The target is the UPF0102 protein DRJ01_14280 from Bacteroidota.

Target sequence: MSENYDFGKKGEEIAQTFLKQKGYSILATNWHHRHKEVDIIAEKDNSLIIVEVKSRSNTIHELPQDAVTKKKQRFLIEAANAYVEKNNVDLEVQFDIITVVKHKDKYKVRHLKDAFYPIVK

Starting nanobody, numbered sequentially along the chain: QVQLQESGGGLVQPGGSLRLSCAASGDFFSLLDMGWYRQAPGHQRELVAVKYSDGSTLYTESVKGRFTISRDNARKMVYLQMNSLKPEDTAVYYCNAIDSSSLGRLEDVDIYWGQGTQVTVSS

In silico complex, binder last:
């Protein structure tokens, strides 16, 4: 596996640690749905929070919403619905993006809350 | 830039006490959220306690009533007083610092870690 795979696992661990320190309850990590995984499912302030973690080994300038494709957004929405149904969740669902970049002796984390919304019909 | 250095680890018998210290360098220490984590062999690093910049605290359930986190902003120090120590408290203890700023829905965060100090609780 490439260096991106190794840092990807570290980035997910850093995101989990950061969320716990910010008072989130981690409900699941790498939750499997339709041969893919939701990186983190968390709870805070009566919300179910679906978190996509993006790790970079180098600093990259990009908008947080551009880090997650429309195809991935649709997967996350479908996975959230499946989780809610399977676990009888009675919480509002929120979709967040966390990006993690290693910079020498620190980690730079960017947390975008409410990064996208389901399409309402 | 923040650098962190832990001290105060050692060998102690069950029921004993230890006080860990974390010295921080850099500007704006009073704005940092400071934490203690621990990692036992074969386990993931787990949160132990947080002392937020606003003075509030968070403890993991297994240490409540036994551990106390405190900070001294003038000396740029964070402490973890560990009482009634148990063998399951054996781990490398790490200090961390979180420097965050928010603009609307976006939070930018720098996370700093110390090198760790070993705590061993055995008879």
């Amino acid at each position: 596996m490439s260096e991106n795979y190794d840092f990807g696992k570290k980035g997910e661990e850093i995101a989990q640690t950061f969320l716990k320190q910010k008072g989130y309850s981690i409900l699941a990590t790498n939750w499997h749905h339709r041969h893919k995984e939701v990186d983190i499912i968390a709870e805070k302030d009566n919300s179910l929070i679906i978190v996509e973690v993006k790790s970079r080994s180098n600093t990259i300038h990009e908008l947080p919403q551009d880090a997650v494709t429309k195809k991935k957004q649709r997967f996350l929405i479908e996975a959230a619905n499946a989780y809610v149904e399977k676990n009888n969740v009675d919480l509002e669902v929120q979709f967040d993006i966390i990006t993690v970049v290693k910079h020498k002796d620190k980690y730079k984390v960017r947390h975008l809350k409410d990064a996208f919304y389901p399409i309402v019909k | 830039q923040v650098q962190l250095q832990e001290s105060g680890g050692g060998l102690v018998q069950p029921g004993g006490s230890l006080r860990l210290s974390c010295a921080a360098s850099g500007d704006f220490f009073s704005l940092l959220d400071m934490g203690w984590y621990r990692q036992a062999p074969g386990h993931q690093r787990e949160l132990v306690a947080v002392k937020y910049s606003d003075g509030s605290t968070l403890y993991t359930e297994s240490v409540k009533g036994r551990f106390t986190i405190s900070r001294d902003n003038a000396r740029k120090m964070v402490y973890l007083q560990m009482n009634s120590l148990k063998p399951e408290d054996t781990a490398v203890y790490y200090c961390n610092a979180i420097d965050s700023s928010s603009l609307g829905r976006l939070e930018d965060v720098d996370i700093y870690w110390g090198q760790g100090t070993q705590v061993t609780v055995s008879s």

All structures and binding outcomes here are computed predictions, with no measurements behind them.

## Step 1: Y52→L and I98→R

Once Y52→L and I98→R were introduced, the nanobody became a much weaker predicted binder. Its CDR2 residue Y52 had hydrogen-bonded to the backbone of target Q21, a helix residue against which I98 of CDR3 also rested. The variant could not be placed reliably, leaving its contacts unknown, and was discarded.

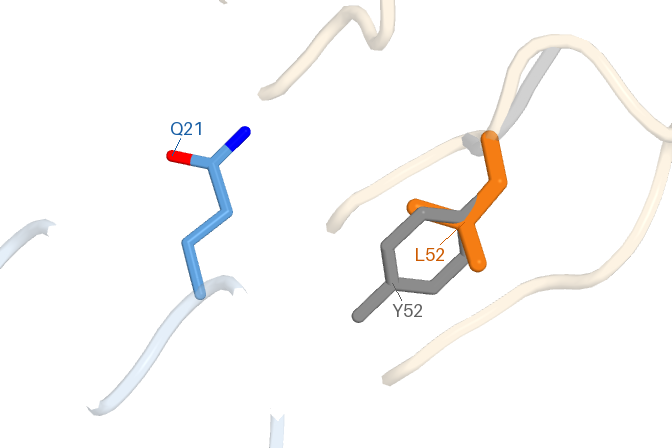
Y52→L overlaid on the parent's pose near target Q21, with the old side chain gray, the new one orange and the target blue. Each close-up shows one of several predicted models, with close polar atoms joined by dashes; a bond that most other predictions lack is treated as absent in the text.

## Step 2: D99→L and D110→N

The variant with D99→L and D110→N, both in CDR3, lost predicted affinity and was dropped. Position 99 made no stable target contact in either form. D110 had formed salt bridges with target K106 and K108, whereas neutral asparagine only leaned on K108, so the missing charge plausibly contributed.

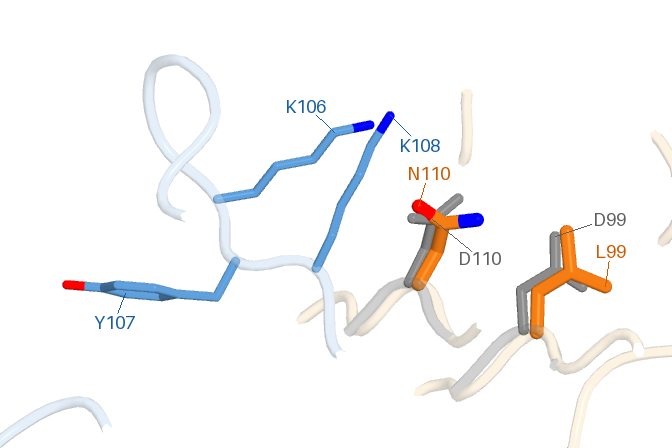
D110→N and D99→L, with target K106, Y107 and K108.

## Step 3: I98→Q and S100→D

With I98→Q and S100→D in CDR3, predicted binding went down against the parent sequence, which was retained. Q98 added a hydrogen bond to target Q21, and D100 replaced a hydrogen bond to target K22 with a salt bridge. However, Q21 lost its packing with binder Y37 and its hydrogen bond with binder N96. New polar contacts may have come at the expense of existing ones.

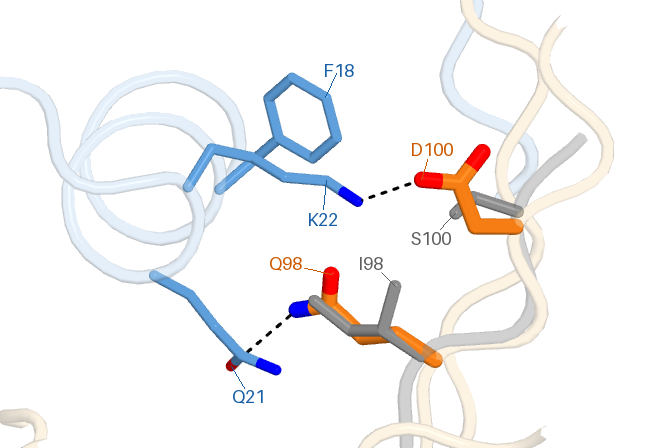
I98→Q and S100→D, with target F18, Q21 and K22.

## Step 4: V50→S and L106→W

Per the model, V50→S and L106→W probably impaired recognition severely, and neither was kept. V50 in CDR2 had touched target Q21, while L106 in CDR3 lay against target R110 and L112. No dependable complex emerged; serine may have offered too little nonpolar surface, or tryptophan too much bulk.

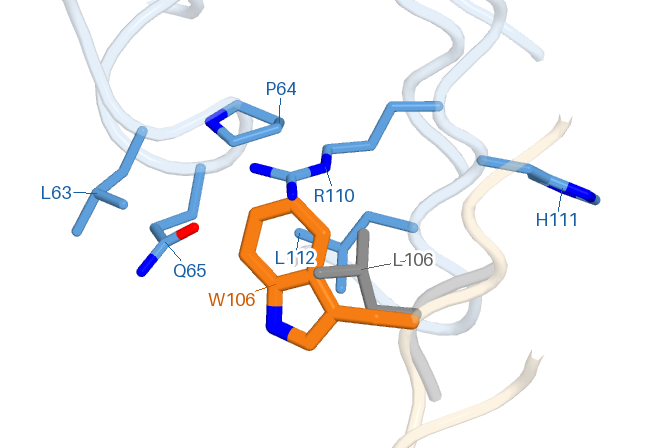
L106→W, with target residues including R110, H111 and L112.

## Step 5: Y52→D and E107→D

Once Y52→D and E107→D were made, predicted binding became far weaker, so the parent sequence stood. D52 lacked tyrosine's hydrogen bond to target Q21. In CDR3, D107 kept the backbone pairing with target H111, but its salt bridge moved from target K22 to K113. Both changes removed links to the helix, which may explain the loss.

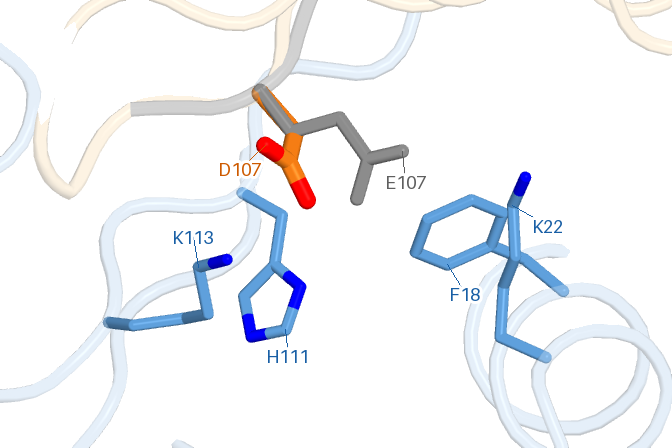
E107→D, with target F18, K22, H111 and K113.

## Step 6: R105→Y and E107→H

The R105→Y and E107→H variant lost much of its predicted affinity and was rejected. R105 in CDR3 had hydrogen-bonded to the backbone of target K113 and D114. The new arrangement was uncertain, although histidine could not supply the negative charge that E107 had offered target K22.

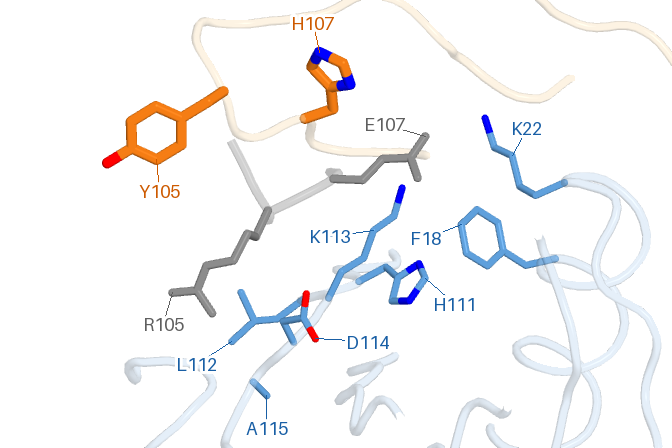
E107→H and R105→Y overlaid on the parent's pose, with target residues including K22, H111, K113 and D114.

## Step 7: L103→S and R105→N

With L103→S and R105→N in CDR3, predicted binding went up, and this variant became the parent sequence. Neither residue at 103 engaged the target steadily. N105 preserved the backbone hydrogen bonds and packing with target K113 but lost the bond to target D114. These contacts do not explain the gain, and neither substitution can be credited alone.

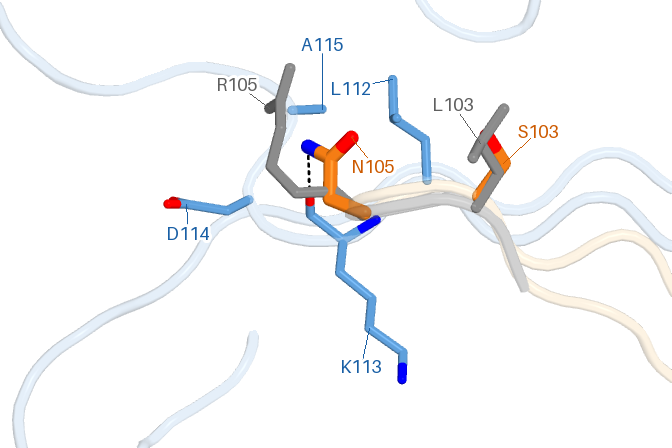
R105→N and L103→S, with target L112, K113, D114 and A115.

## Step 8: G35→L and I111→L

Per the model, G35→L and I111→L probably damaged recognition badly, and both were dropped. G35 in CDR1 had only grazed target Q21. Leucine pressed against it, while binder Y37 and N96 lost their hydrogen bonds to it, suggesting crowding. In CDR3, L111 kept its backbone bond to target Y107 but packed against that residue instead of target F18 and V109.

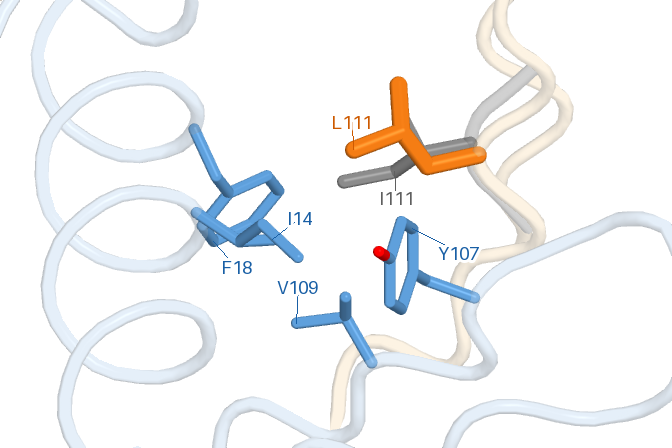
I111→L, with target I14, F18, Y107 and V109.

## Step 9: Y52→I and I98→L

Once Y52→I and I98→L were introduced, the nanobody became a weaker predicted binder, leaving the parent sequence unchanged. L98 reached target F18 and K22 as well as Q21. However, I52 merely brushed the end of the helix and had no hydroxyl to bond with the Q21 backbone, a loss that may have outweighed the extra packing.

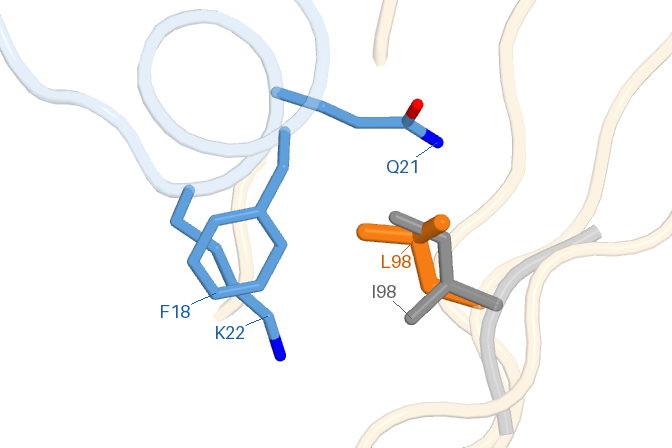
I98→L, with target F18, Q21 and K22.

## Step 10: I98→Q and D108→Y

The I98→Q and D108→Y variant lost predicted affinity sharply and was set aside. Q98 exchanged packing for a hydrogen bond with target Q21. In CDR3, Y108 lay against target R110 but could not replace aspartate's salt bridge. Framework residues Y37 and L47 also lost helix contacts, suggesting that the disturbance spread.

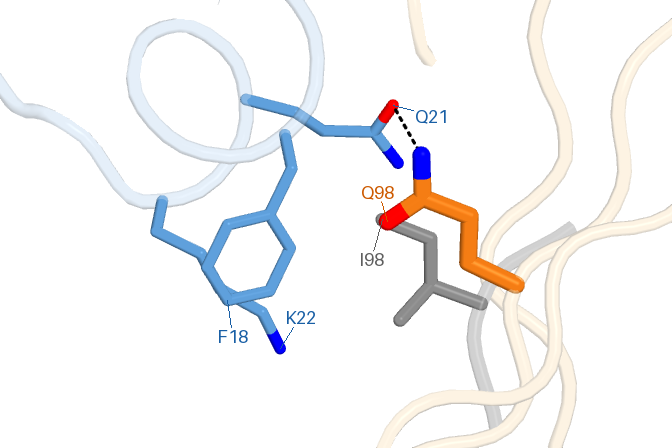
I98→Q, with target F18, Q21 and K22.

## Step 11: N105→E and D110→N

With N105→E and D110→N, predicted binding fell far below that of the parent sequence, which stayed. N105 had held target K113, and D110 had paired with target K106 and K108. The variant had no trustworthy binding geometry, but as in step 2, neutralizing D110 may have contributed.

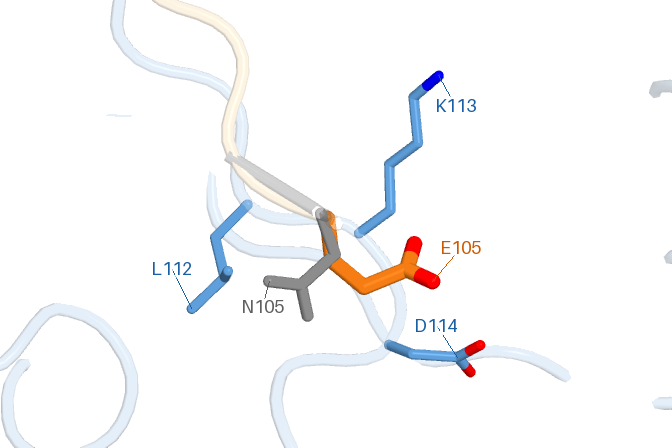
N105→E, with target L112, K113 and D114.

## Step 12: N96→P and L106→F

Per the model, N96→P and L106→F in CDR3 probably impaired recognition greatly, and neither was retained. The complex was too uncertain to interpret. Proline lacks the amide with which N96 could hydrogen-bond to target Q21, and phenylalanine may have fitted less well than leucine against target R110 and L112.

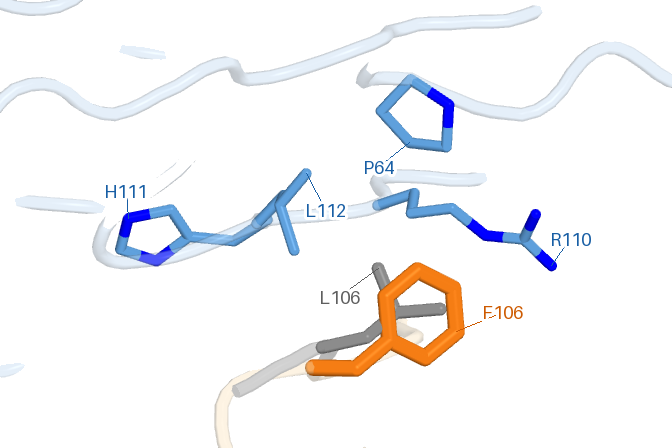
L106→F, with target P64, R110, H111 and L112.

## Step 13: N105→L and I111→A

Once N105→L and I111→A were made, predicted binding became much weaker, and the pair was discarded. No reliable placement was found. Leucine removed a polar group beside the backbone of target K113, and alanine removed much of the side chain facing target F18 and V109; either could have mattered.

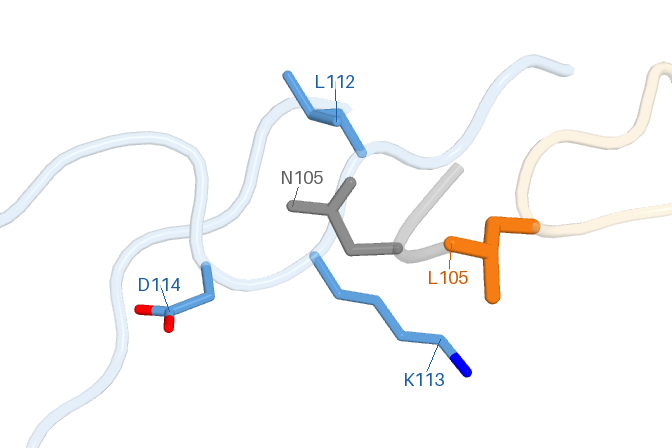
N105→L overlaid on the parent's pose, with target L112, K113 and D114.

## Step 14: I98→W and I111→S

The I98→W and I111→S variant lost a great deal of predicted affinity and was dropped. Its contacts could not be established. Tryptophan may have been too large beside target Q21, and serine too small and polar for the hydrophobic surface around target F18.

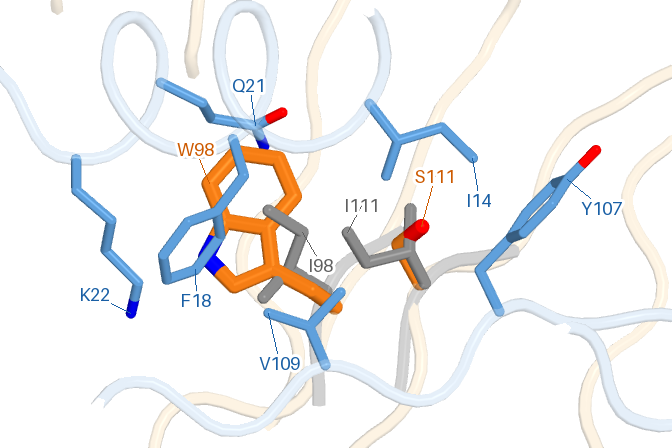
I111→S and I98→W overlaid on the parent's pose, with target residues including F18, Q21, Y107 and V109.

## Step 15: S100→L and N105→G

With S100→L and N105→G, predicted binding dropped steeply, so the parent sequence remained. The binding geometry was unresolved. Leucine could not reproduce serine's hydrogen bond to target K22, and glycine may have loosened the backbone that had paired with target K113.

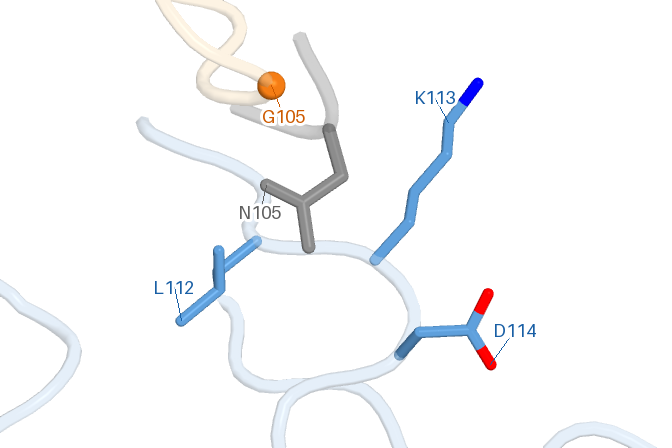
N105→G, with target L112, K113 and D114.

## Step 16: G35→L and E107→D

Per the model, G35→L and E107→D probably impaired recognition severely, and both were rejected. No convincing complex formed. Steps 8 and 5 suggest crowding at target Q21 and an acid with too little reach, although neither substitution was tested alone.

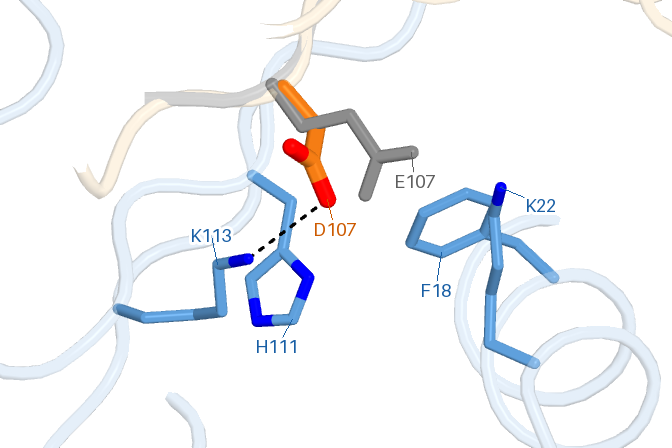
E107→D, with target F18, K22, H111 and K113.

## Step 17: I98→L and S100→T

Once I98→L and S100→T were introduced, the nanobody became a tighter predicted binder, and both were kept. L98 packed against target F18 as well as Q21, while T100 preserved the hydrogen bond to target K22. Binder E107 gained a salt bridge with target K113, although binder D110 lost contact with target K106. Extra hydrophobic packing may have helped. Because I98→L also appeared in step 9, that earlier loss may have come from replacing Y52.

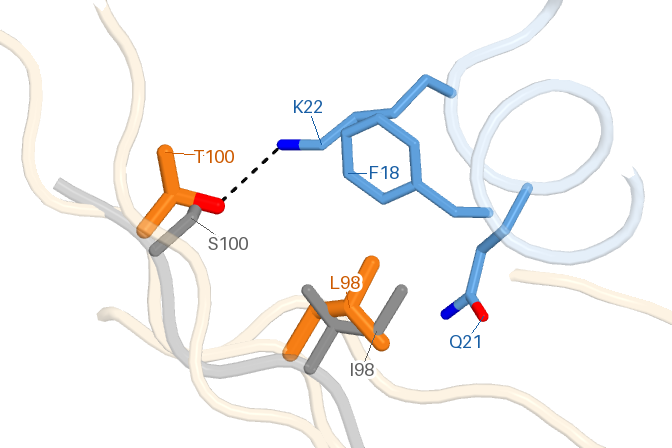
I98→L and S100→T, with target F18, Q21 and K22.

## What the predictions favor

The best design overall carried L103→S, R105→N, I98→L and S100→T, and was predicted to bind better than the starting nanobody.

Final sequence: QVQLQESGGGLVQPGGSLRLSCAASGDFFSLLDMGWYRQAPGHQRELVAVKYSDGSTLYTESVKGRFTISRDNARKMVYLQMNSLKPEDTAVYYCNALDTSSSGNLEDVDIYWGQGTQVTVSS

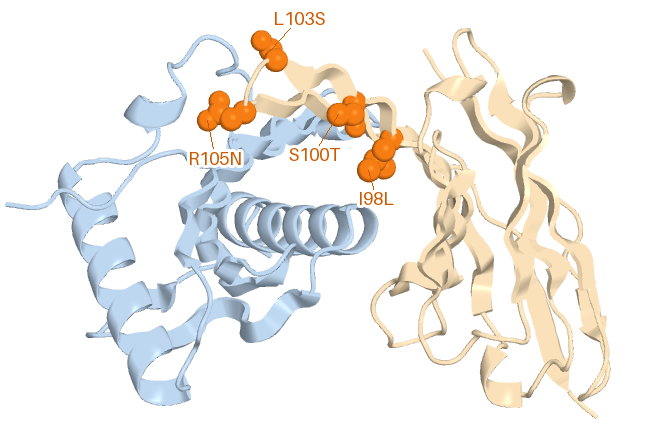
The final complex, with the target pale blue, the binder pale orange and the substituted side chains as orange spheres.

Because substitutions came in pairs, preferences at single positions are inferences. At the target helix, the predictions favor surrounding Q21 with hydrogen bonds from binder Y37, Y52 and N96 and packing from V50, while G35 leaves room. They also favor a medium aliphatic side chain at binder position 98, near target F18, and a small hydroxyl-bearing one at 100 for target K22.

Along the target strand and the adjoining loop, binder positions 105, 107, 109 and 111 supplied backbone hydrogen bonds. The favored side chains are asparagine at 105, leucine at 106, glutamate at 107, valine at 109 and isoleucine at 111, with aspartates at 108 and 110 facing target R110 and K108.

The predictions argue against removing those negative charges, replacing Y52, enlarging G35, shrinking I111, placing aromatic bulk at 98 or 106, or adding polar contacts that displace those already holding target Q21.